# Side-chain substitutions in a minibinder against a DUF3293 protein

The target was a DUF3293 domain-containing protein from Pseudomonadota.

Target sequence: MLAQTAIPAETIEAYLKTDYRFGQGTDLITLHINTRSEALSQLYTSSGYTCGAFITTYNPCGQAQSLATNEAAHARLREKLNTLSPRVIEGAGADPSRNWPEEKSFFALGIDLETAKSLSICYKQNAIVWVGADAVPKLILLR

Starting binder sequence: SRAEELLDELERFIKDNPKYGDAARQVAEMMKAAAKAGDKEKVAIYLKVLRVQFEDDPEMRRYLDAIRRSL

Backbone model:
Amino acid sequence: MLAQTAIPAETIEAYLKTDYRFGQGTDLITLHINTRSEALSQLYTSSGYTCGAFITTYNPCGQAQSLATNEAAHARLREKLNTLSPRVIEGAGADPSRNWPEEKSFFALGIDLETAKSLSICYKQNAIVWVGADAVPKLILLR
Amino acid sequence: SRAEELLDELERFIKDNPKYGDAARQVAEMMKAAAKAGDKEKVAIYLKVLRVQFEDDPEMRRYLDAIRRSL
Repeated sequence: MLAQTAIPAETIEAYLKTDYRFGQGTDLITLHINTRSEALSQLYTSSGYTCGAFITTYNPCGQAQSLATNEAAHARLREKLNTLSPRVIEGAGADPSRNWPEEKSFFALGIDLETAKSLSICYKQNAIVWVGADAVPKLILLR
Repeated sequence: SRAEELLDELERFIKDNPKYGDAARQVAEMMKAAAKAGDKEKVAIYLKVLRVQFEDDPEMRRYLDAIRRSL
């Protein structure tokens, strides 16, 4: 029902300009759609993996939910990702214009694209960000 | 114009093929609106979104490549 509405143009624009952050302190990596990340390329080299996905469960279908609901879904996603990815790193999507609050997310190192898509469809997300060996983040729309 | 005709054809192609989701239709509509506004930067961004989404879809790629050449 709610998952059947089209993704608003403004939402797609927001995805394209979002800061996709993961890690902490000096290990913080910030990704931008279509911009190569040297930091991620170095992580791939040191870890031996060549792909990863940025995934969230916050606000399924773009519908705002309570913090408690979003946090519970985030914890469940962490458990599931730990069975699918050798290294799950806490992250957040952030609006550089501060028009919306940060959404907790994960960067799942070593997860393949189809697995990331299937999982995120189950969580009713509009999109994921996938990054292959070229370290260039790509927006993947799920509907 | 030729670009507008190709964008209309893309929208029709998406509508006629149920395997394409609402996101494909929405991005195609955004690209057409950007083209009418003369916003070449947004057209290129939206075209890239569809090219990435449908990298392994040769029929969609033919539409997208024709649109790119018309700009």

All structures and binding effects described here came from computation rather than measurement.

## Step 1. V49N

The V49N variant was expected to bind far more weakly than the starting design, which served as the baseline. V49, on helix 3 of the binder, had rested against target L16, whereas the asparagine variant could not be placed reliably on the target. Asparagine is close to valine in size, so the likely cost was a polar amide in hydrophobic surroundings. Valine was retained.

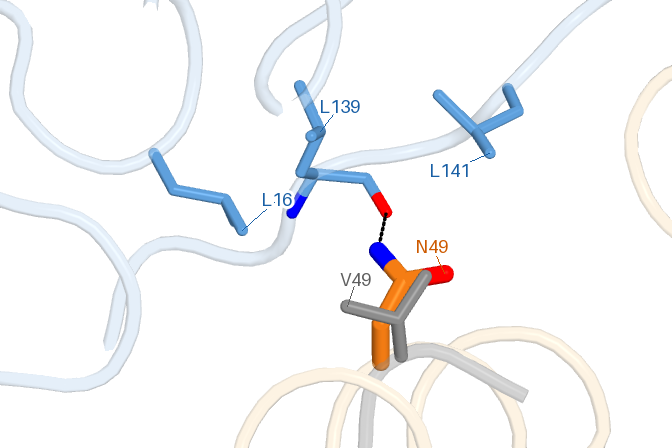
V49N near target L16, L139 and L141, with the old side chain in gray, the new one in orange and target residues in blue. Only one of the repeated predictions is pictured each time, with dashes for its possible hydrogen bonds; the discussion ignores those that don't recur across predictions.

## Step 2. Q26N

Q26N registered a fall in predicted affinity relative to the baseline. On binder helix 2, Q26 had only grazed target I7, P8, A9 and I12, yet with asparagine the binding arrangement became uncertain. The substitution preserved the amide while removing a methylene, so reach may have mattered, although such light contacts explained little. It was not carried forward.

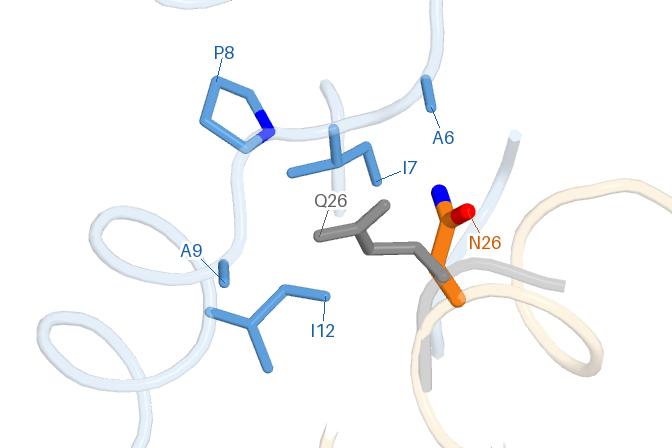
Q26N beside target A6, I7, P8, A9 and I12.

## Step 3. V52A

With V52A in place, modelled binding was stronger than for the baseline. Both valine and alanine at this helix 3 position lay against target K138, and the contact changes occurred nearby. Binder V49 moved from target L16 to L141. Binder Q53 exchanged its packing against target L141 for I140 and gained a hydrogen bond to the backbone of target L139. The smaller side chain plausibly let the helix settle better against this target strand. The variant became the baseline.

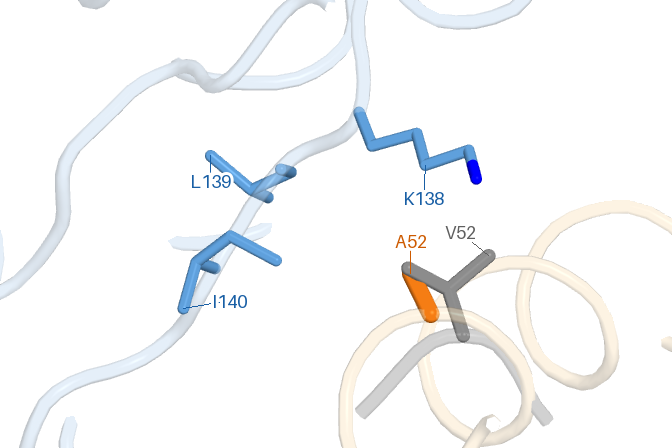
V52A alongside target K138, L139 and I140.

## Step 4. M30A

The prediction for M30A was that it bound the target far worse than the baseline. From binder helix 2, methionine had reached across A9, I12 and E13 on a target helix, while alanine made no lasting contact. Binder Y46 also lost its packing against target L16, and binder Q53 traded its hydrogen bond to target L139 for packing against L141. Truncation probably left a gap in the hydrophobic interface, and methionine was kept.

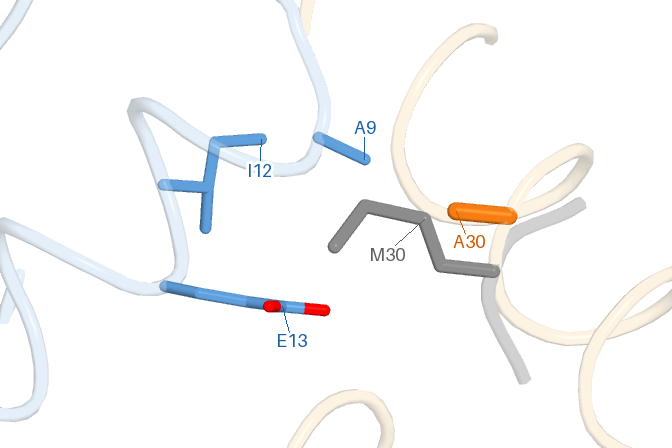
M30A opposite target A9, I12 and E13.

## Step 5. E55D

For the E55D variant, binding was expected to be on par with the baseline. E55, in a binder loop, had only brushed target K138, and the shorter aspartate kept the charge but had no persistent partner. Binder Q53 again gave up its hydrogen bond to target L139 and packed against L141, which suggested that this exchange alone mattered little. The baseline was unchanged.

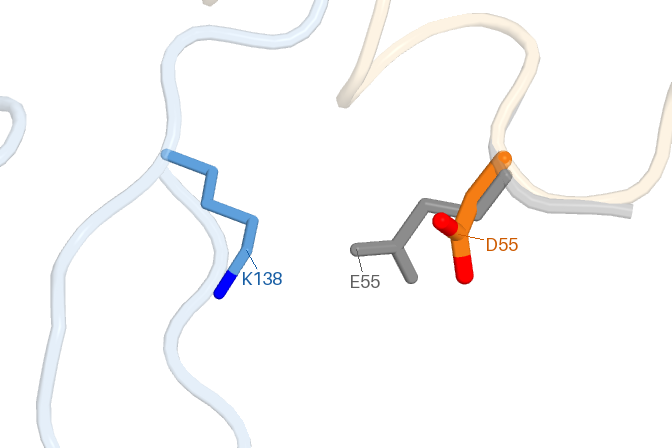
E55D with target K138.

## Step 6. V49Y

V49Y registered a steep fall in predicted affinity. In the baseline, this helix 3 valine sat against target L141, but no dependable complex emerged with tyrosine. Although tyrosine offers ample nonpolar surface, its ring is much bulkier and carries a hydroxyl group. The site probably could not accommodate the extra volume, the polar tip or both, and the substitution was discarded.

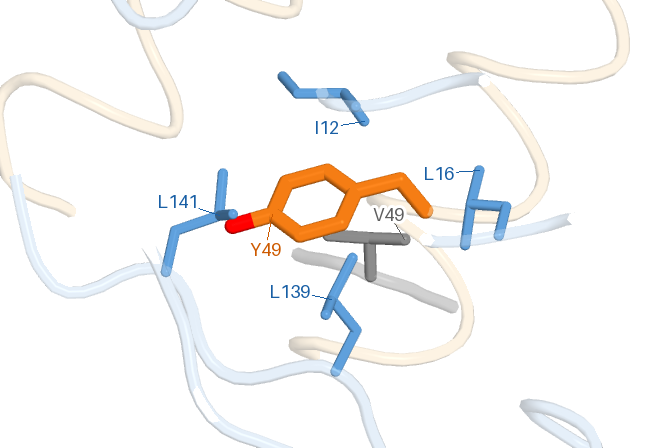
V49Y among target I12, L16, L139 and L141.

## Step 7. Q53G

With Q53G in place, computed binding was far weaker than for the baseline. From binder helix 3, glutamine had formed hydrogen bonds to the backbone of target L139 and L141 and leaned on I140. The glycine variant had no well-defined position on the target. Glycine has no side chain to make these interactions and also tends to destabilize helices, so either effect could have contributed. The substitution was not adopted.

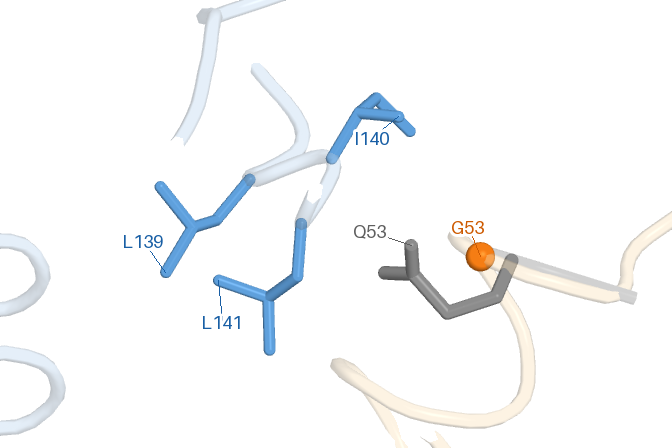
Q53G, superimposed on the baseline's pose, with target L139, I140 and L141.

## Step 8. K48I

The prediction for K48I was that it bound worse than the baseline. Lysine and isoleucine both met target N34 from binder helix 3, and binder Q53 underwent the same exchange that had been harmless in step 5. The contacts therefore did not account for the decline. A flexible, charged side chain may simply have suited this polar loop residue better than a branched hydrocarbon. Lysine stayed.

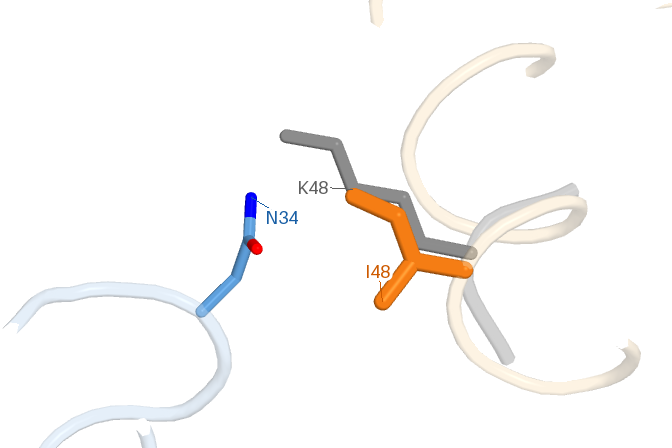
K48I next to target N34.

## Step 9. V49E

The V49E variant was expected to bind far more weakly than the baseline. Where valine had contacted target L141, glutamate left the binder without a credible placement. Burying a carboxylate beside leucine would carry a heavy desolvation penalty. Together with the asparagine and tyrosine variants, this pointed to a need for a compact, nonpolar side chain, and valine was again retained.

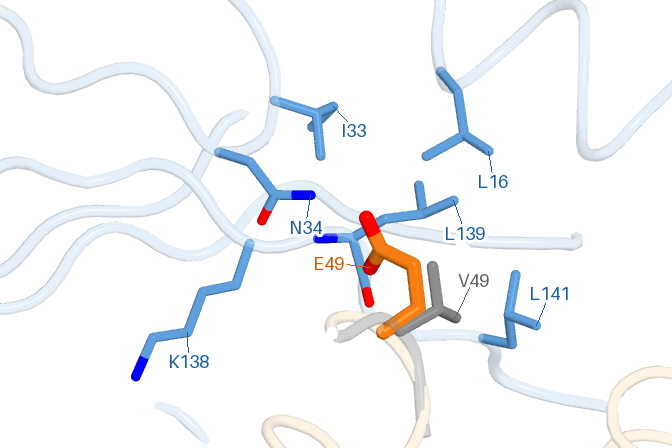
V49E, overlaid on the baseline's pose, with target L16, I33, N34, K138, L139 and L141.

## Step 10. D22S/A23G

D22S/A23G registered a rise in predicted affinity over the baseline. On binder helix 2, D22 had skimmed target Q4 and R143, and serine made similarly light contact with T5, A6 and R143. Binder A23 had packed against target L141, whereas glycine formed a backbone-to-backbone hydrogen bond with target R143, as alanine had in the starting design.

Further along the helix, binder Q26 gained packing against target A9 and I12, and binder V27 against I12. On helix 3, binder I45 lost its packing against target L16, V49 its packing against L141, and Q53 its hydrogen bond to L139. Smaller side chains may have allowed helix 2 to approach more closely, but neither substitution could be credited alone. Both entered the baseline, joining V52A.

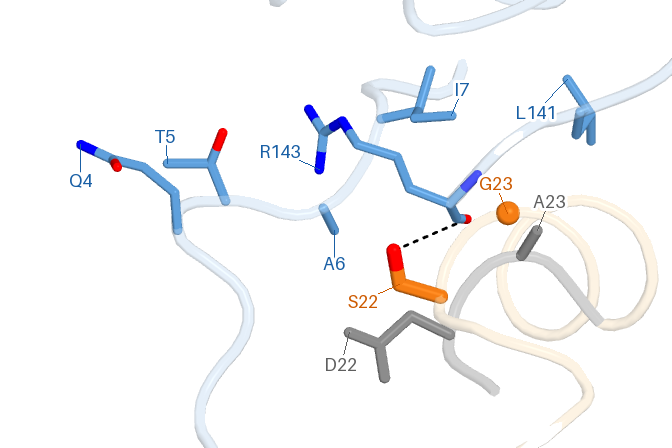
D22S/A23G near target Q4, T5, A6, I7, L141 and R143.

## Step 11. Q53T

With Q53T in place, modelled binding was stronger than for the baseline. Threonine gave up glutamine's contact with target I140 but still packed against L141 and formed a hydrogen bond to its backbone. Binder Q26, I45 and V49 gained packing against target P8, L16 and L139, respectively, while a salt bridge that the baseline made between binder E55 and target K138 disappeared. The hydroxyl apparently satisfied the target strand from a shorter side chain, permitting a snugger fit around it. Q53T was added to the baseline.

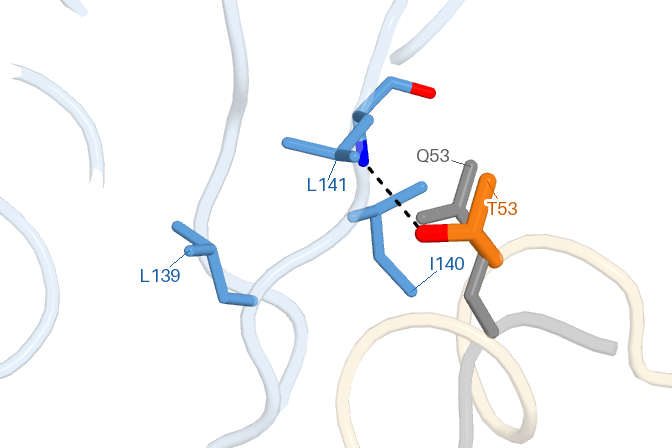
Q53T beside target L139, I140 and L141.

## Step 12. Q26S/K48W

The prediction for Q26S/K48W was that it bound far worse than the baseline. On binder helix 2, serine preserved glutamine's hydrogen bond to the backbone of target I7 but lost the packing against P8, A9 and I12. On helix 3, tryptophan kept lysine's contact with target N34, added a hydrogen bond to it and reached target K138.

Lost packing at binder position 26 and excess bulk at position 48 were both plausible causes. They could not be separated, particularly as each position had already proved sensitive to substitution. The pair was discarded.

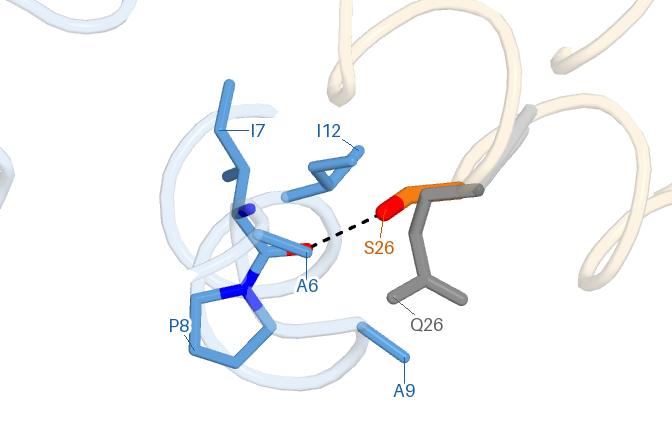
Q26S with target A6, I7, P8, A9 and I12.

## Step 13. T53L

For the T53L variant, binding was expected to be far weaker than for the baseline. Threonine had tied binder helix 3 to target L141, whereas leucine lay against target L119, C122 and Y123 in a different binding arrangement. Like glycine, leucine cannot form a side-chain hydrogen bond. Since glutamine and threonine both did so, a polar link to the target strand appeared to help locate the binder. Threonine was kept.

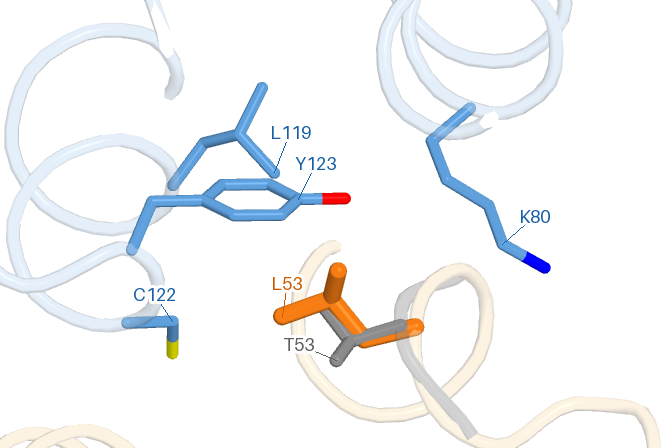
T53L with target K80, L119, C122 and Y123, the baseline binder being superimposed on the variant's pose.

## Step 14. G23N/Y46E

G23N/Y46E registered a large drop in predicted affinity. In the baseline, G23 on binder helix 2 had shared a backbone hydrogen bond with target R143. Y46 on helix 3 had formed a hydrogen bond to target E13 and covered both E13 and L16. The variant yielded no trustworthy arrangement. Asparagine may have crowded a close backbone approach, while glutamate removed an aromatic ring and risked repulsion from target E13. Their separate effects remained unknown, and neither was adopted.

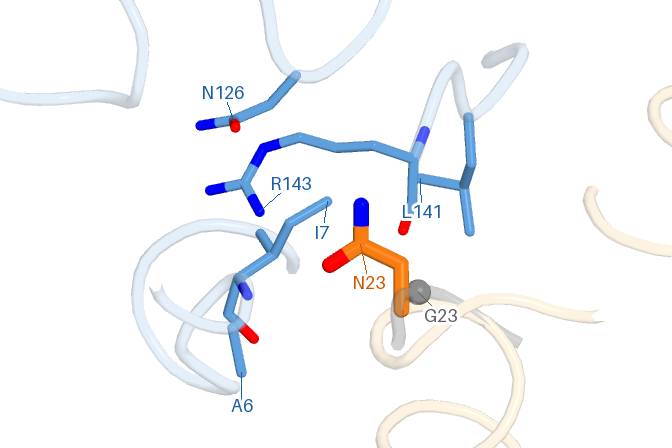
G23N, placed on the baseline's pose, with target A6, I7, N126, L141 and R143.

## Step 15. A52Q

With A52Q in place, computed binding was weaker than for the baseline. Glutamine maintained the helix 3 contact with target K138 and added a hydrogen bond to target N34, while binder S22 gained one to the backbone of target I7. These gains did not explain the result. Because alanine outperformed both valine and glutamine, small size seemed more valuable here than extra interactions. Alanine remained.

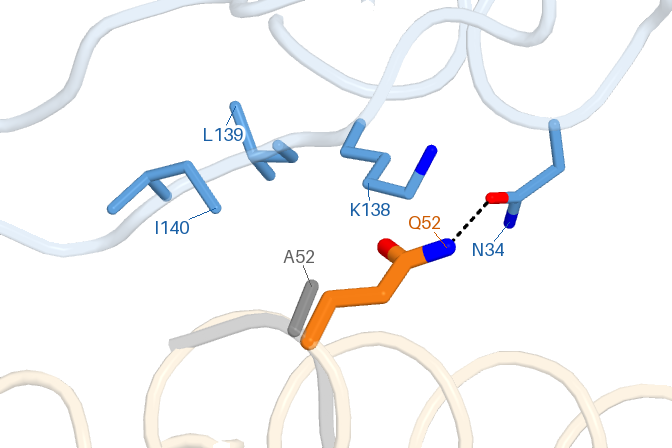
A52Q near target N34, K138, L139 and I140.

## Step 16. M30F

The prediction for M30F was that it bound far worse than the baseline. The binder shifted, and phenylalanine met target I121 in place of methionine's partners A9, I12 and E13. Elsewhere on helix 2, binder S22 lost its hydrogen bonding to target R143, and binder Q26 its bond to target I7. Considered with M30A, this suggested that the site required both reach and flexibility, which neither a methyl group nor a rigid ring supplied. Methionine was retained.

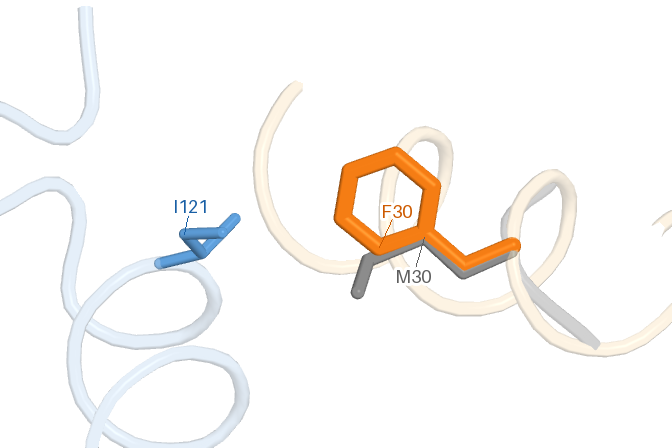
M30F with target I121, the baseline binder being overlaid on the variant's pose.

## The resulting design and the target's preferences

The best design carried D22S/A23G/V52A/Q53T. It was predicted to bind far better than the starting design, and its interface was modelled with confidence.

Final binder sequence: SRAEELLDELERFIKDNPKYGSGARQVAEMMKAAAKAGDKEKVAIYLKVLRATFEDDPEMRRYLDAIRRSL

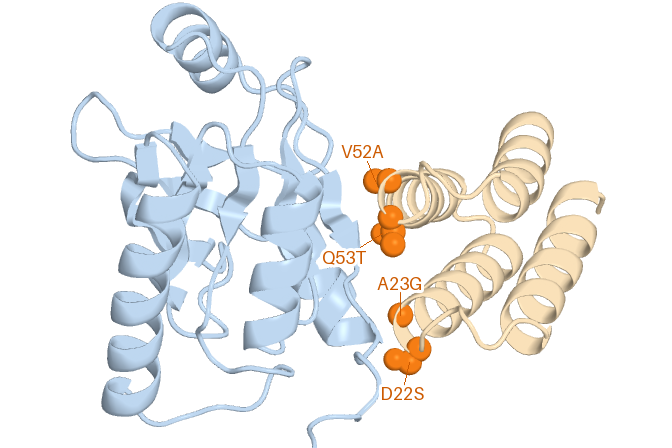
The whole final complex, with the target in pale blue, the binder in pale orange and side chains that differ from the start as orange spheres.

On binder helix 2, the predictions favored the small pair S22 and G23, which formed hydrogen bonds to the backbone of target R143. They also favored the long amide side chain of binder Q26, which bonded to the backbone of target I7 and spanned P8, A9 and I12. Binder V27 added nonpolar contact with target I12, and the flexible M30 covered target A9, I12 and E13.

On binder helix 3, they favored a compact hydrophobic residue at position 49 against target L139 and L141, alanine at 52 against target K138, and a short hydrogen-bonding side chain at 53 for the backbone of target L141. Lysine was preferred to isoleucine at 48, beside target N34. Binder K42 formed a salt bridge with target E13, binder I45 met target L16, and binder Y46 engaged both, although none of these three was varied alone.

The predictions argued against polar or bulky residues at binder position 49, truncation or a rigid ring at 30, shortening at 26, enlargement at 52, and removal of the side-chain hydrogen bond at 53. Overall, they favored trimming side chains where the binder appeared to approach the target closely, while preserving those that reached across its helix or bonded to its backbone.